Engineer: The site on this target, an EthD family reductase from Actinomycetes, mixes greasy and aromatic side chains with acidic and basic ones. How does a helical minibinder cover the former without stranding the charges of the latter?

The target sequence is: MPKIIAMFKFRDDKPYEECREHWKTVHSEVVTRSLPECRRYIQNVGVRVRSKAWEYDGVAELWFDDMDAIRRSFEGSRADELRADELNFADMSSSTWMIVNENEVFPGPGTAGTSA

The starting binder is: SEAEEKLREFEEAVKKAFSTAEDLEELIQVLLKAFKSLISFFSKFRNYGEFFIAVKRVYFSILLGSKGGVKVSDFAEKIRFLIRELRRLLKKQ

In silico complex, binder last:
């Protein structure tokens, strides 16, 4: 099951909290309606660690059944609303991403219940 | 305008890529670099939102390829269509 990992900084012409809130609420709704084939969607923000400045503000993870599901989701106009909304909170010039395959070494908390 | 200059630069980069690339992989890498430059430019200002959307859509299409294989003519057609759309958007401004 492939996963998209996308990393970006928030816009520097808006307050951090404004970008964070937009991503959490508005953009999450846009993703939900734009990507019906996305099986799991996780938004990550940096944890404050003393004086450590993270390279990115946000890290998104999106799971799909296969590469064809990713192609169908992004190769056409289906994701146009999502693309437009990225500009409301993200500095897209800072954006980077990759498609990965996971190697689950052991199950995480809260996901073992179904298989048990 | 700055957008017109950027589009001309993109067109020249594309033309050069098709004329000088030794194989399909090199062609794709050079094209993707040109697309990333264009995406970065159109992401800077909100009035370029439609440009950003159009460029990013084609970028993903080239990056992910088609089911069943990839042809050079498919890239050329997609890029030609994109350039026409970007010129149309410029005229609307």
């Amino acid at each position: 099951m492939p996963k998209i990992i996308a990393m970006f900084k928030f816009r520097d012409d808006k307050p951090y909290e404004e970008c964070r809130e937009h991503w959490k609420t508005v953009h999450s709704e846009v993703v939900t309606r734009s990507l019906p084939e996305c099986r799991r969607y996780i938004q990550n923000v940096g944890v404050r660690v003393r004086s450590k400045a993270w390279e990115y503000d946000g890290v998104a993870e999106l799971w799909f059944d296969d590469m064809d599901a990713i192609r169908r989701s992004f190769e056409g106009s289906r994701a146009d609303e999502l693309r437009a909304d990225e500009l409301n909170f993200a500095d897209m010039s800072s954006s980077t991403w990759m498609i990965v395959n996971e190697n689950e070494v052991f199950p995480g908390p809260g996901t073992a219940g179904t298989s048990a | 305008s700055e957008a017109e200059e950027k589009l001309r630069e993109f067109e020249e980069a594309v033309k050069k890529a098709f004329s000088t690339a030794e194989d399909l992989e090199e062609l794709i890498q050079v094209l993707l670099k040109a697309f990333k430059s264009l995406i970065s430019f159109f992401s800077k200002f909100r009035n370029y939102g439609e440009f950003f959307i159009a460029v990013k859509r084609v970028y993903f299409s080239i990056l992910l390829g088609s089911k069943g294989g990839v042809k050079v003519s498919d890239f050329a057609e997609k890029i030609r269509f994109l350039i026409r759309e970007l010129r149309r958007l410029l005229k609307k401004q």

Analyst: Mostly with its third helix, which lies across target helices and reaches a strand at target W97. All the structures here are models, so every effect on binding is an estimate that no experiment has checked.

Engineer: Binder G68, in that third helix, has no steady contact with the target. Does G68F improve recognition?

Analyst: No, predicted recognition is far worse, and the variant has no reliable placement on the target. A large ring may be hard to accommodate among the starting design's side chains, though no contacts are available to show it.

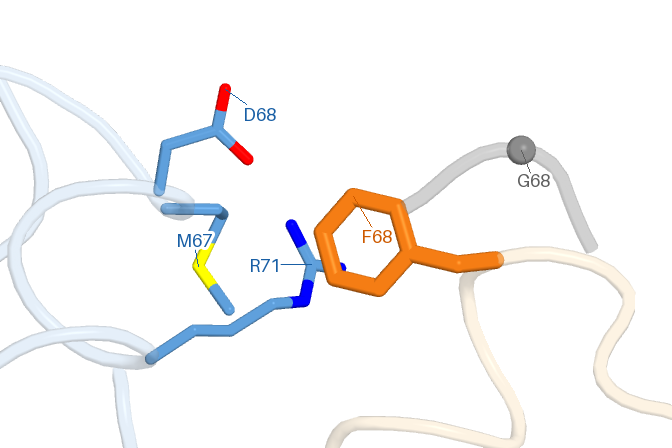
G68F overlaid on the earlier pose near M67, D68 and R71, with the old side chain gray, the new one orange and target residues blue. Dashes in these pictures mark polar contacts in a single prediction; the text goes by what most predictions agree on, which may be fewer bonds.

Engineer: Binder R57 lies against target G76, S77 and R83, close to that arginine's like charge, and forms a salt bridge with target D80. How does binding shift with R57E?

Analyst: Predicted binding shifts sharply downward, leaving the pose uncertain. Glutamate would put an acid beside target D80, so I infer that the salt bridge matters more than any relief from repulsion by R83.

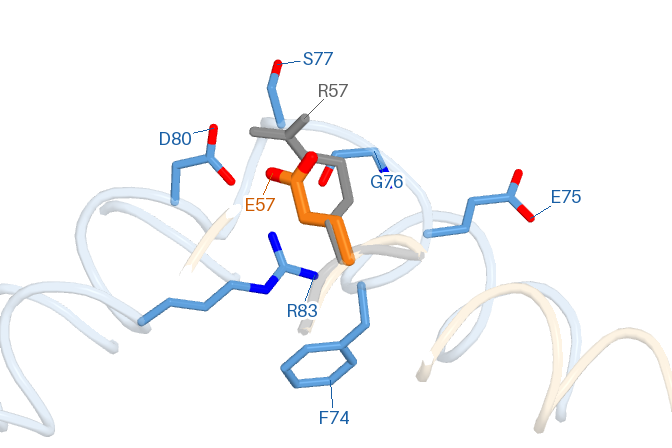
R57E overlaid on the earlier pose near target G76, S77, D80 and R83.

Engineer: Binder S43 grazes target L87, M92 and S93. Binder L64 rests on target I70 and R71, and both it and G65 make backbone hydrogen bonds to R71. Is S43F with L64Y and G65P worth pursuing?

Analyst: No, it is predicted to bind far worse, with no convincing pose. Proline may distort the helix where it meets target R71, but either new ring could also be responsible.

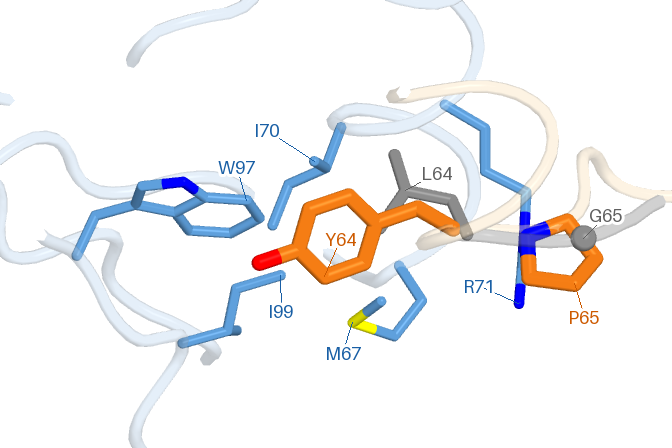
L64Y and G65P overlaid on the earlier pose near target M67, I70 and R71.

Engineer: Binder F60 sits against target F74 and W97. How does F60H, together with S43N at that lightly touching serine, affect the bound state?

Analyst: The modelled bound state is strongly destabilised, and its geometry is unclear. Histidine may fit that spot poorly, or asparagine may disturb the second helix's approach. This pair cannot separate the two.

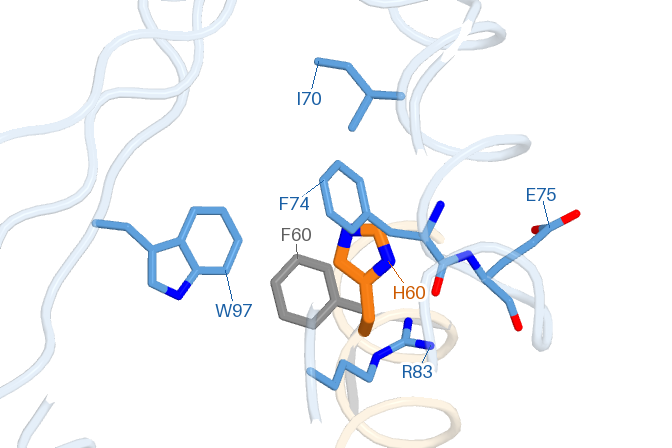
F60H overlaid on the earlier pose near target F74, R83 and W97.

Engineer: Binder I53 contacts target D80, R83 and A84. Is I53K an improvement when combined with R57D at the salt bridge and F60W at the aromatic contact?

Analyst: No, it is a large predicted step backward, without a trustworthy pose. An acid at 57 again faces target D80, which plausibly hurts, although the added charge at 53 and bulk at 60 remain suspects.

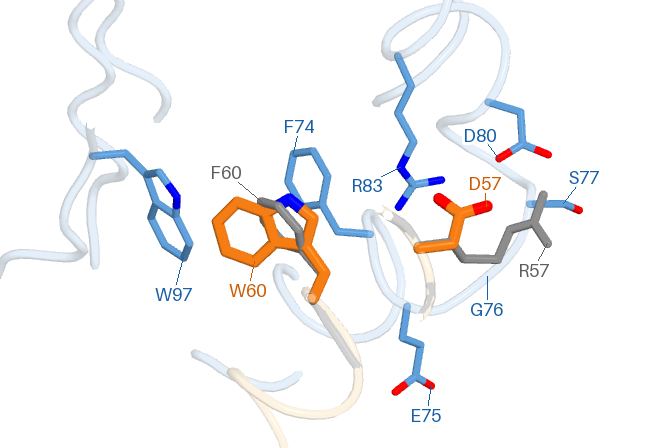
R57D and F60W overlaid on the earlier pose near target F74, D80, R83 and W97.

Engineer: Is I53V alone, at that same contact with target D80, R83 and A84, likely to make the binder stickier?

Analyst: Yes, it is predicted to be stickier, and it becomes the current lead. Valine touches the same residues, so the contacts do not explain the gain. Perhaps a branched side chain one carbon smaller sits more comfortably against the target helix.

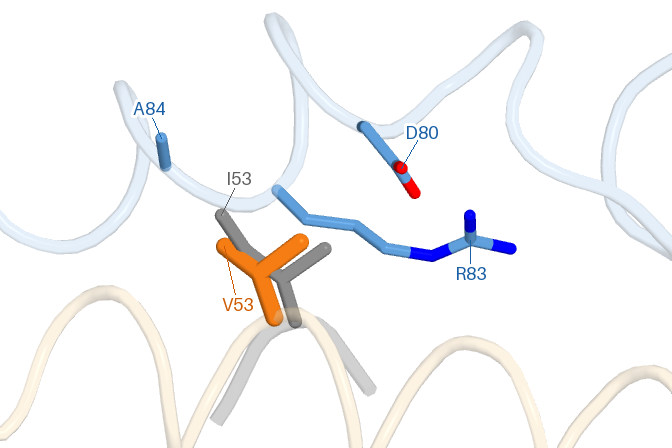
I53V beside target D80, R83 and A84.

Engineer: Binder L64 meets target I70 and R71. Does L64M improve recognition over the current lead?

Analyst: No, predicted recognition is essentially unaffected, so leucine stays. Methionine keeps its contact and backbone hydrogen bond with target R71 and trades I70 for M67 and I99. Binder F60 picks up target I70, R71 and E75, while binder R57 loses target S77. One nonpolar arrangement seems about as good as the other.

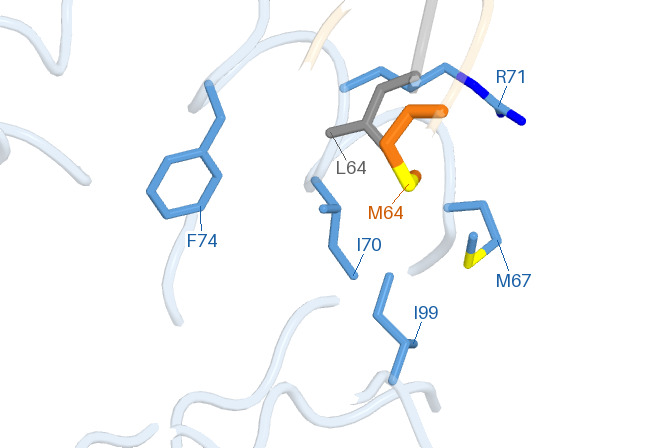
L64M among target M67, I70, R71 and I99.

Engineer: Binder S66 only brushes target E75. How does binding shift, if at all, with S66A?

Analyst: It doesn't shift appreciably in the prediction, and the mutation is not kept. Alanine makes no steady target contact, suggesting that the hydroxyl contributes little.

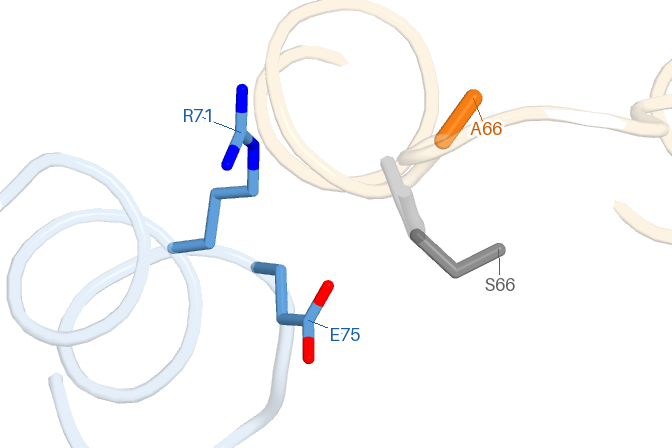
S66A near target R71 and E75.

Engineer: Back to binder F60, against target F74 and W97. Is F60N worth pursuing?

Analyst: Yes, it is predicted to bind better, and it joins I53V in the current lead. Asparagine gives up target W97, still touches F74 and hydrogen-bonds to R83, while binder L64 now reaches F74 too. A compact amide probably suits this border between an aromatic ring and a charge. Polarity alone may not suffice, since the variant containing histidine here fares poorly, albeit with a second mutation.

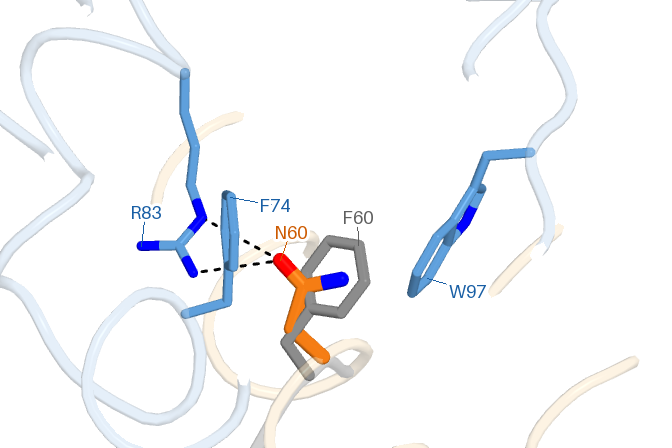
F60N beside target F74, R83 and W97.

Engineer: Binder L63 leans on target W97, while binder G68 and V70, the latter in a loop, have no steady partners. What do L63V, G68F and V70D together do to the bound state?

Analyst: The modelled bound state is stabilised, and all three carry forward. Binder V63 still touches target W97, F68 lies against target M67, D68 and R71, and D70 forms a salt bridge with target R71. There are apparent costs: binder L64 loses target I70 and R71, including the backbone hydrogen bond, and binder K78 comes near the like charge of R71.

G68F alone is strongly disfavored in the starting design, so its effect may depend on its surroundings. The new salt bridge could help seat the ring, but no mutation here can claim the gain individually.

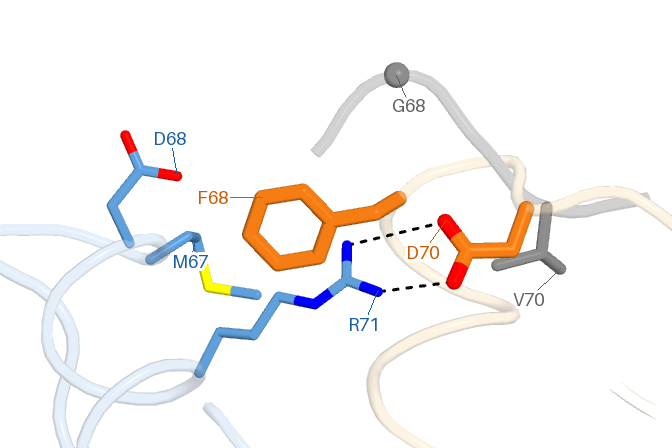
G68F and V70D near target M67, D68 and R71, with the old binder overlaid on the new pose.

Engineer: Binder V53 touches target D80, R83 and A84, R57 still pairs with target D80, and Y59 now just skims target W97. Is V53K with R57H and Y59I an improvement over the current lead?

Analyst: No, the prediction is a large step backward, with no dependable pose. Histidine is shorter than arginine and mostly neutral, so it probably cannot sustain the salt bridge. Lysine near target R83, or the loss of tyrosine, may also contribute.

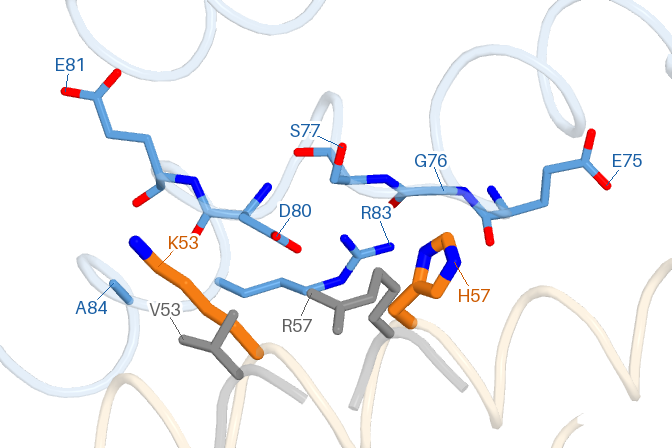
R57H and V53K overlaid on the earlier pose near target D80, R83 and A84.

Engineer: Binder S61 sits against target E75. Binder K67, initially paired with target D68, now only grazes target M67. Are S61A and K67I likely to make the binder stickier?

Analyst: Yes, the pair is expected to be stickier, and both enter the current lead. Alanine retains target E75, and isoleucine settles against target M67. Binder L64 regains target R71, and binder K78 no longer sits close to that charge. Replacing an unpaired lysine with a hydrophobe beside methionine makes chemical sense, though alanine's preference for helices could matter too.

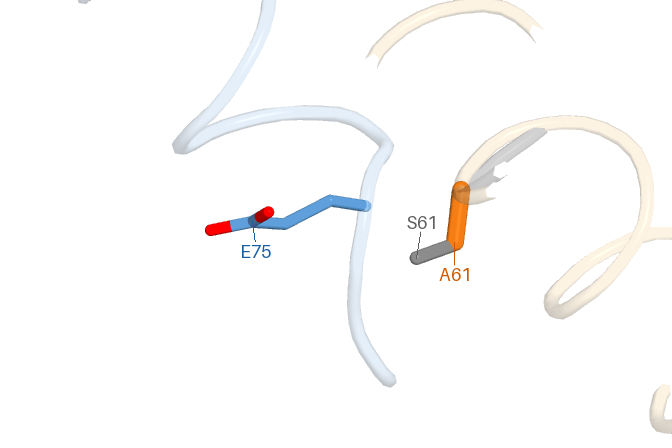
S61A beside target E75.

Engineer: Binder K56 lies along target R83 and M92 and forms a salt bridge with target E86. Does K56R improve recognition?

Analyst: No, predicted recognition is about the same, and lysine stays. Arginine keeps those interactions, and binder Y59 regains its contact with target W97. Either long, positive side chain appears to serve.

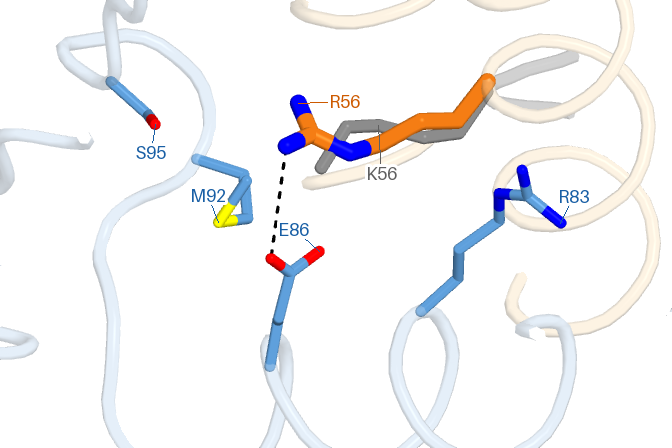
K56R beside target R83, E86 and M92.

Engineer: Binder S43 now contacts target M92, R57 meets target G76 and R83 while pairing with D80, and F68 covers target M67, D68 and R71. How does binding shift with S43L, R57T and F68L?

Analyst: It shifts far downward in the prediction. Binder L43 adds target S93, and L68 loses target D68. Threonine hydrogen-bonds to target D80 and R83, but the salt bridge is gone. Binder N60 also loses target F74 and its hydrogen bond to R83, and binder L64 exchanges target R71 for I70. The new hydrogen bonds seem a poor trade for what is lost, though the blame cannot be divided among the mutations.

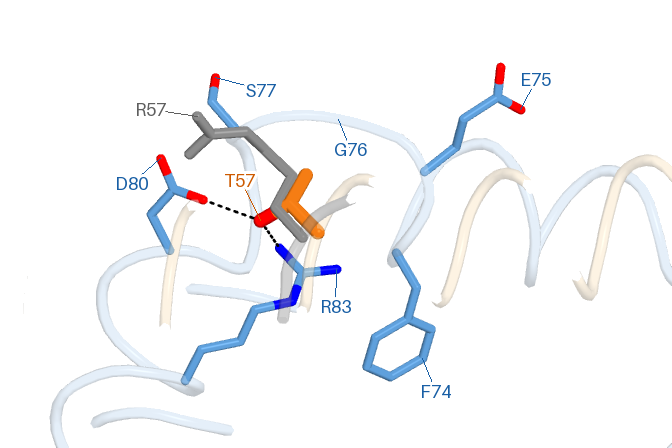
R57T near target G76, D80 and R83.

Engineer: Binder L64 currently nestles against target R71, F74 and E75. Is L64Q worth pursuing?

Analyst: No, it is predicted to bind far worse. Glutamine keeps only target R71, and a renewed contact between binder Y59 and target W97 does not compensate. Given that methionine is tolerated in an earlier lead, I infer that this spot wants a nonpolar side chain.

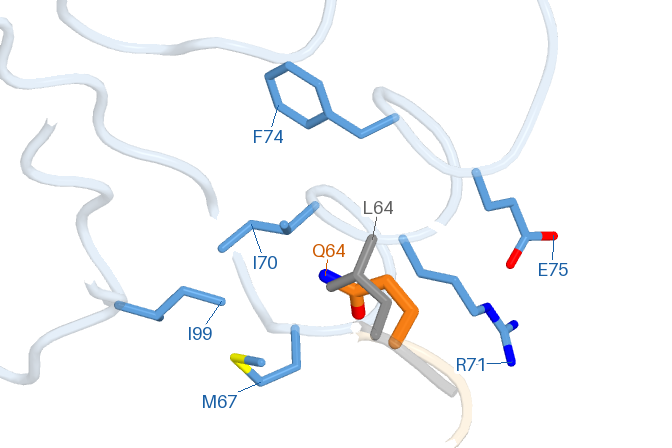
L64Q near target R71, F74 and E75.

Engineer: Binder S40 touches target S93, R57 holds its salt bridge to target D80, and V63 rests on target W97. How do S40G, R57I and V63I affect the bound state?

Analyst: The computed bound state is strongly destabilised, so the current lead stands. Glycine loses target S93, binder I63 keeps target W97, and binder D70 comes near the like charge of target E75. Binder I57 touches target G76, S77, D80 and R83 but offers no countercharge to D80. That fits the other replacements at 57, although glycine may also weaken the second helix.

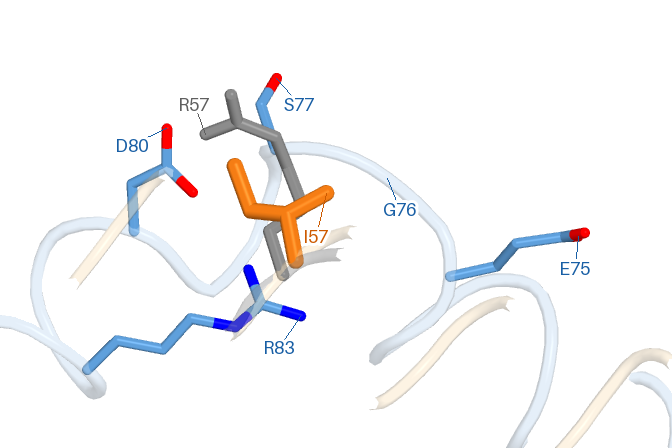
R57I near target G76, S77, D80 and R83.

Engineer: Which design is best overall?

Analyst: The one carrying I53V, F60N, S61A, L63V, K67I, G68F and V70D. It is predicted to bind far better than the start, with a confidently modelled interface.

Its sequence is: SEAEEKLREFEEAVKKAFSTAEDLEELIQVLLKAFKSLISFFSKFRNYGEFFVAVKRVYNAIVLGSIFGDKVSDFAEKIRFLIRELRRLLKKQ

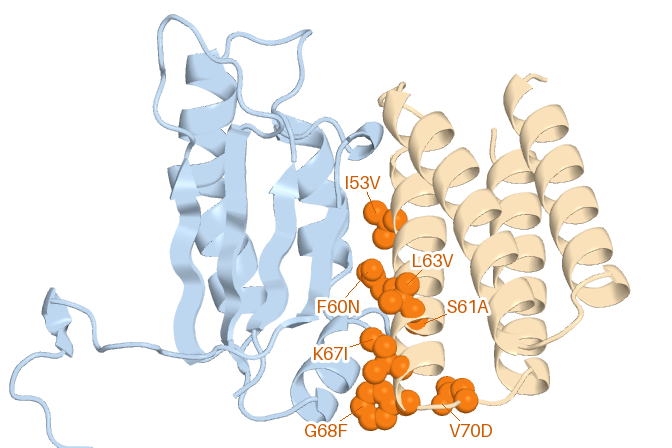
The whole final complex, with the target pale blue, the binder pale orange and side chains that differ from the start as orange spheres.

Engineer: What does this target want from a binder?

Analyst: The predictions favor a helix that pairs the target's charges and covers the nonpolar patches between them. They favor arginine at binder 57 for target D80, and accept lysine or arginine at 56 for target E86. They prefer valine at 53 and asparagine at 60, where it can hydrogen-bond to target R83. Binder 64 does best as a flexible hydrophobe, leucine or methionine, near target R71.

Around that core, binder F52 covers target L87 and M92. Binder V63 on target W97, A61 on E75, I67 and F68 on M67, and D70 paired with R71 are favored in combination, with their separate contributions unknown.

The predictions argue against glutamate at 57, glutamine at 64 and phenylalanine at 68 added alone to the starting design. Every variant that replaces R57 or S43 fares far worse, as does the one with proline at 65, but apart from R57E those warnings come from combined mutations.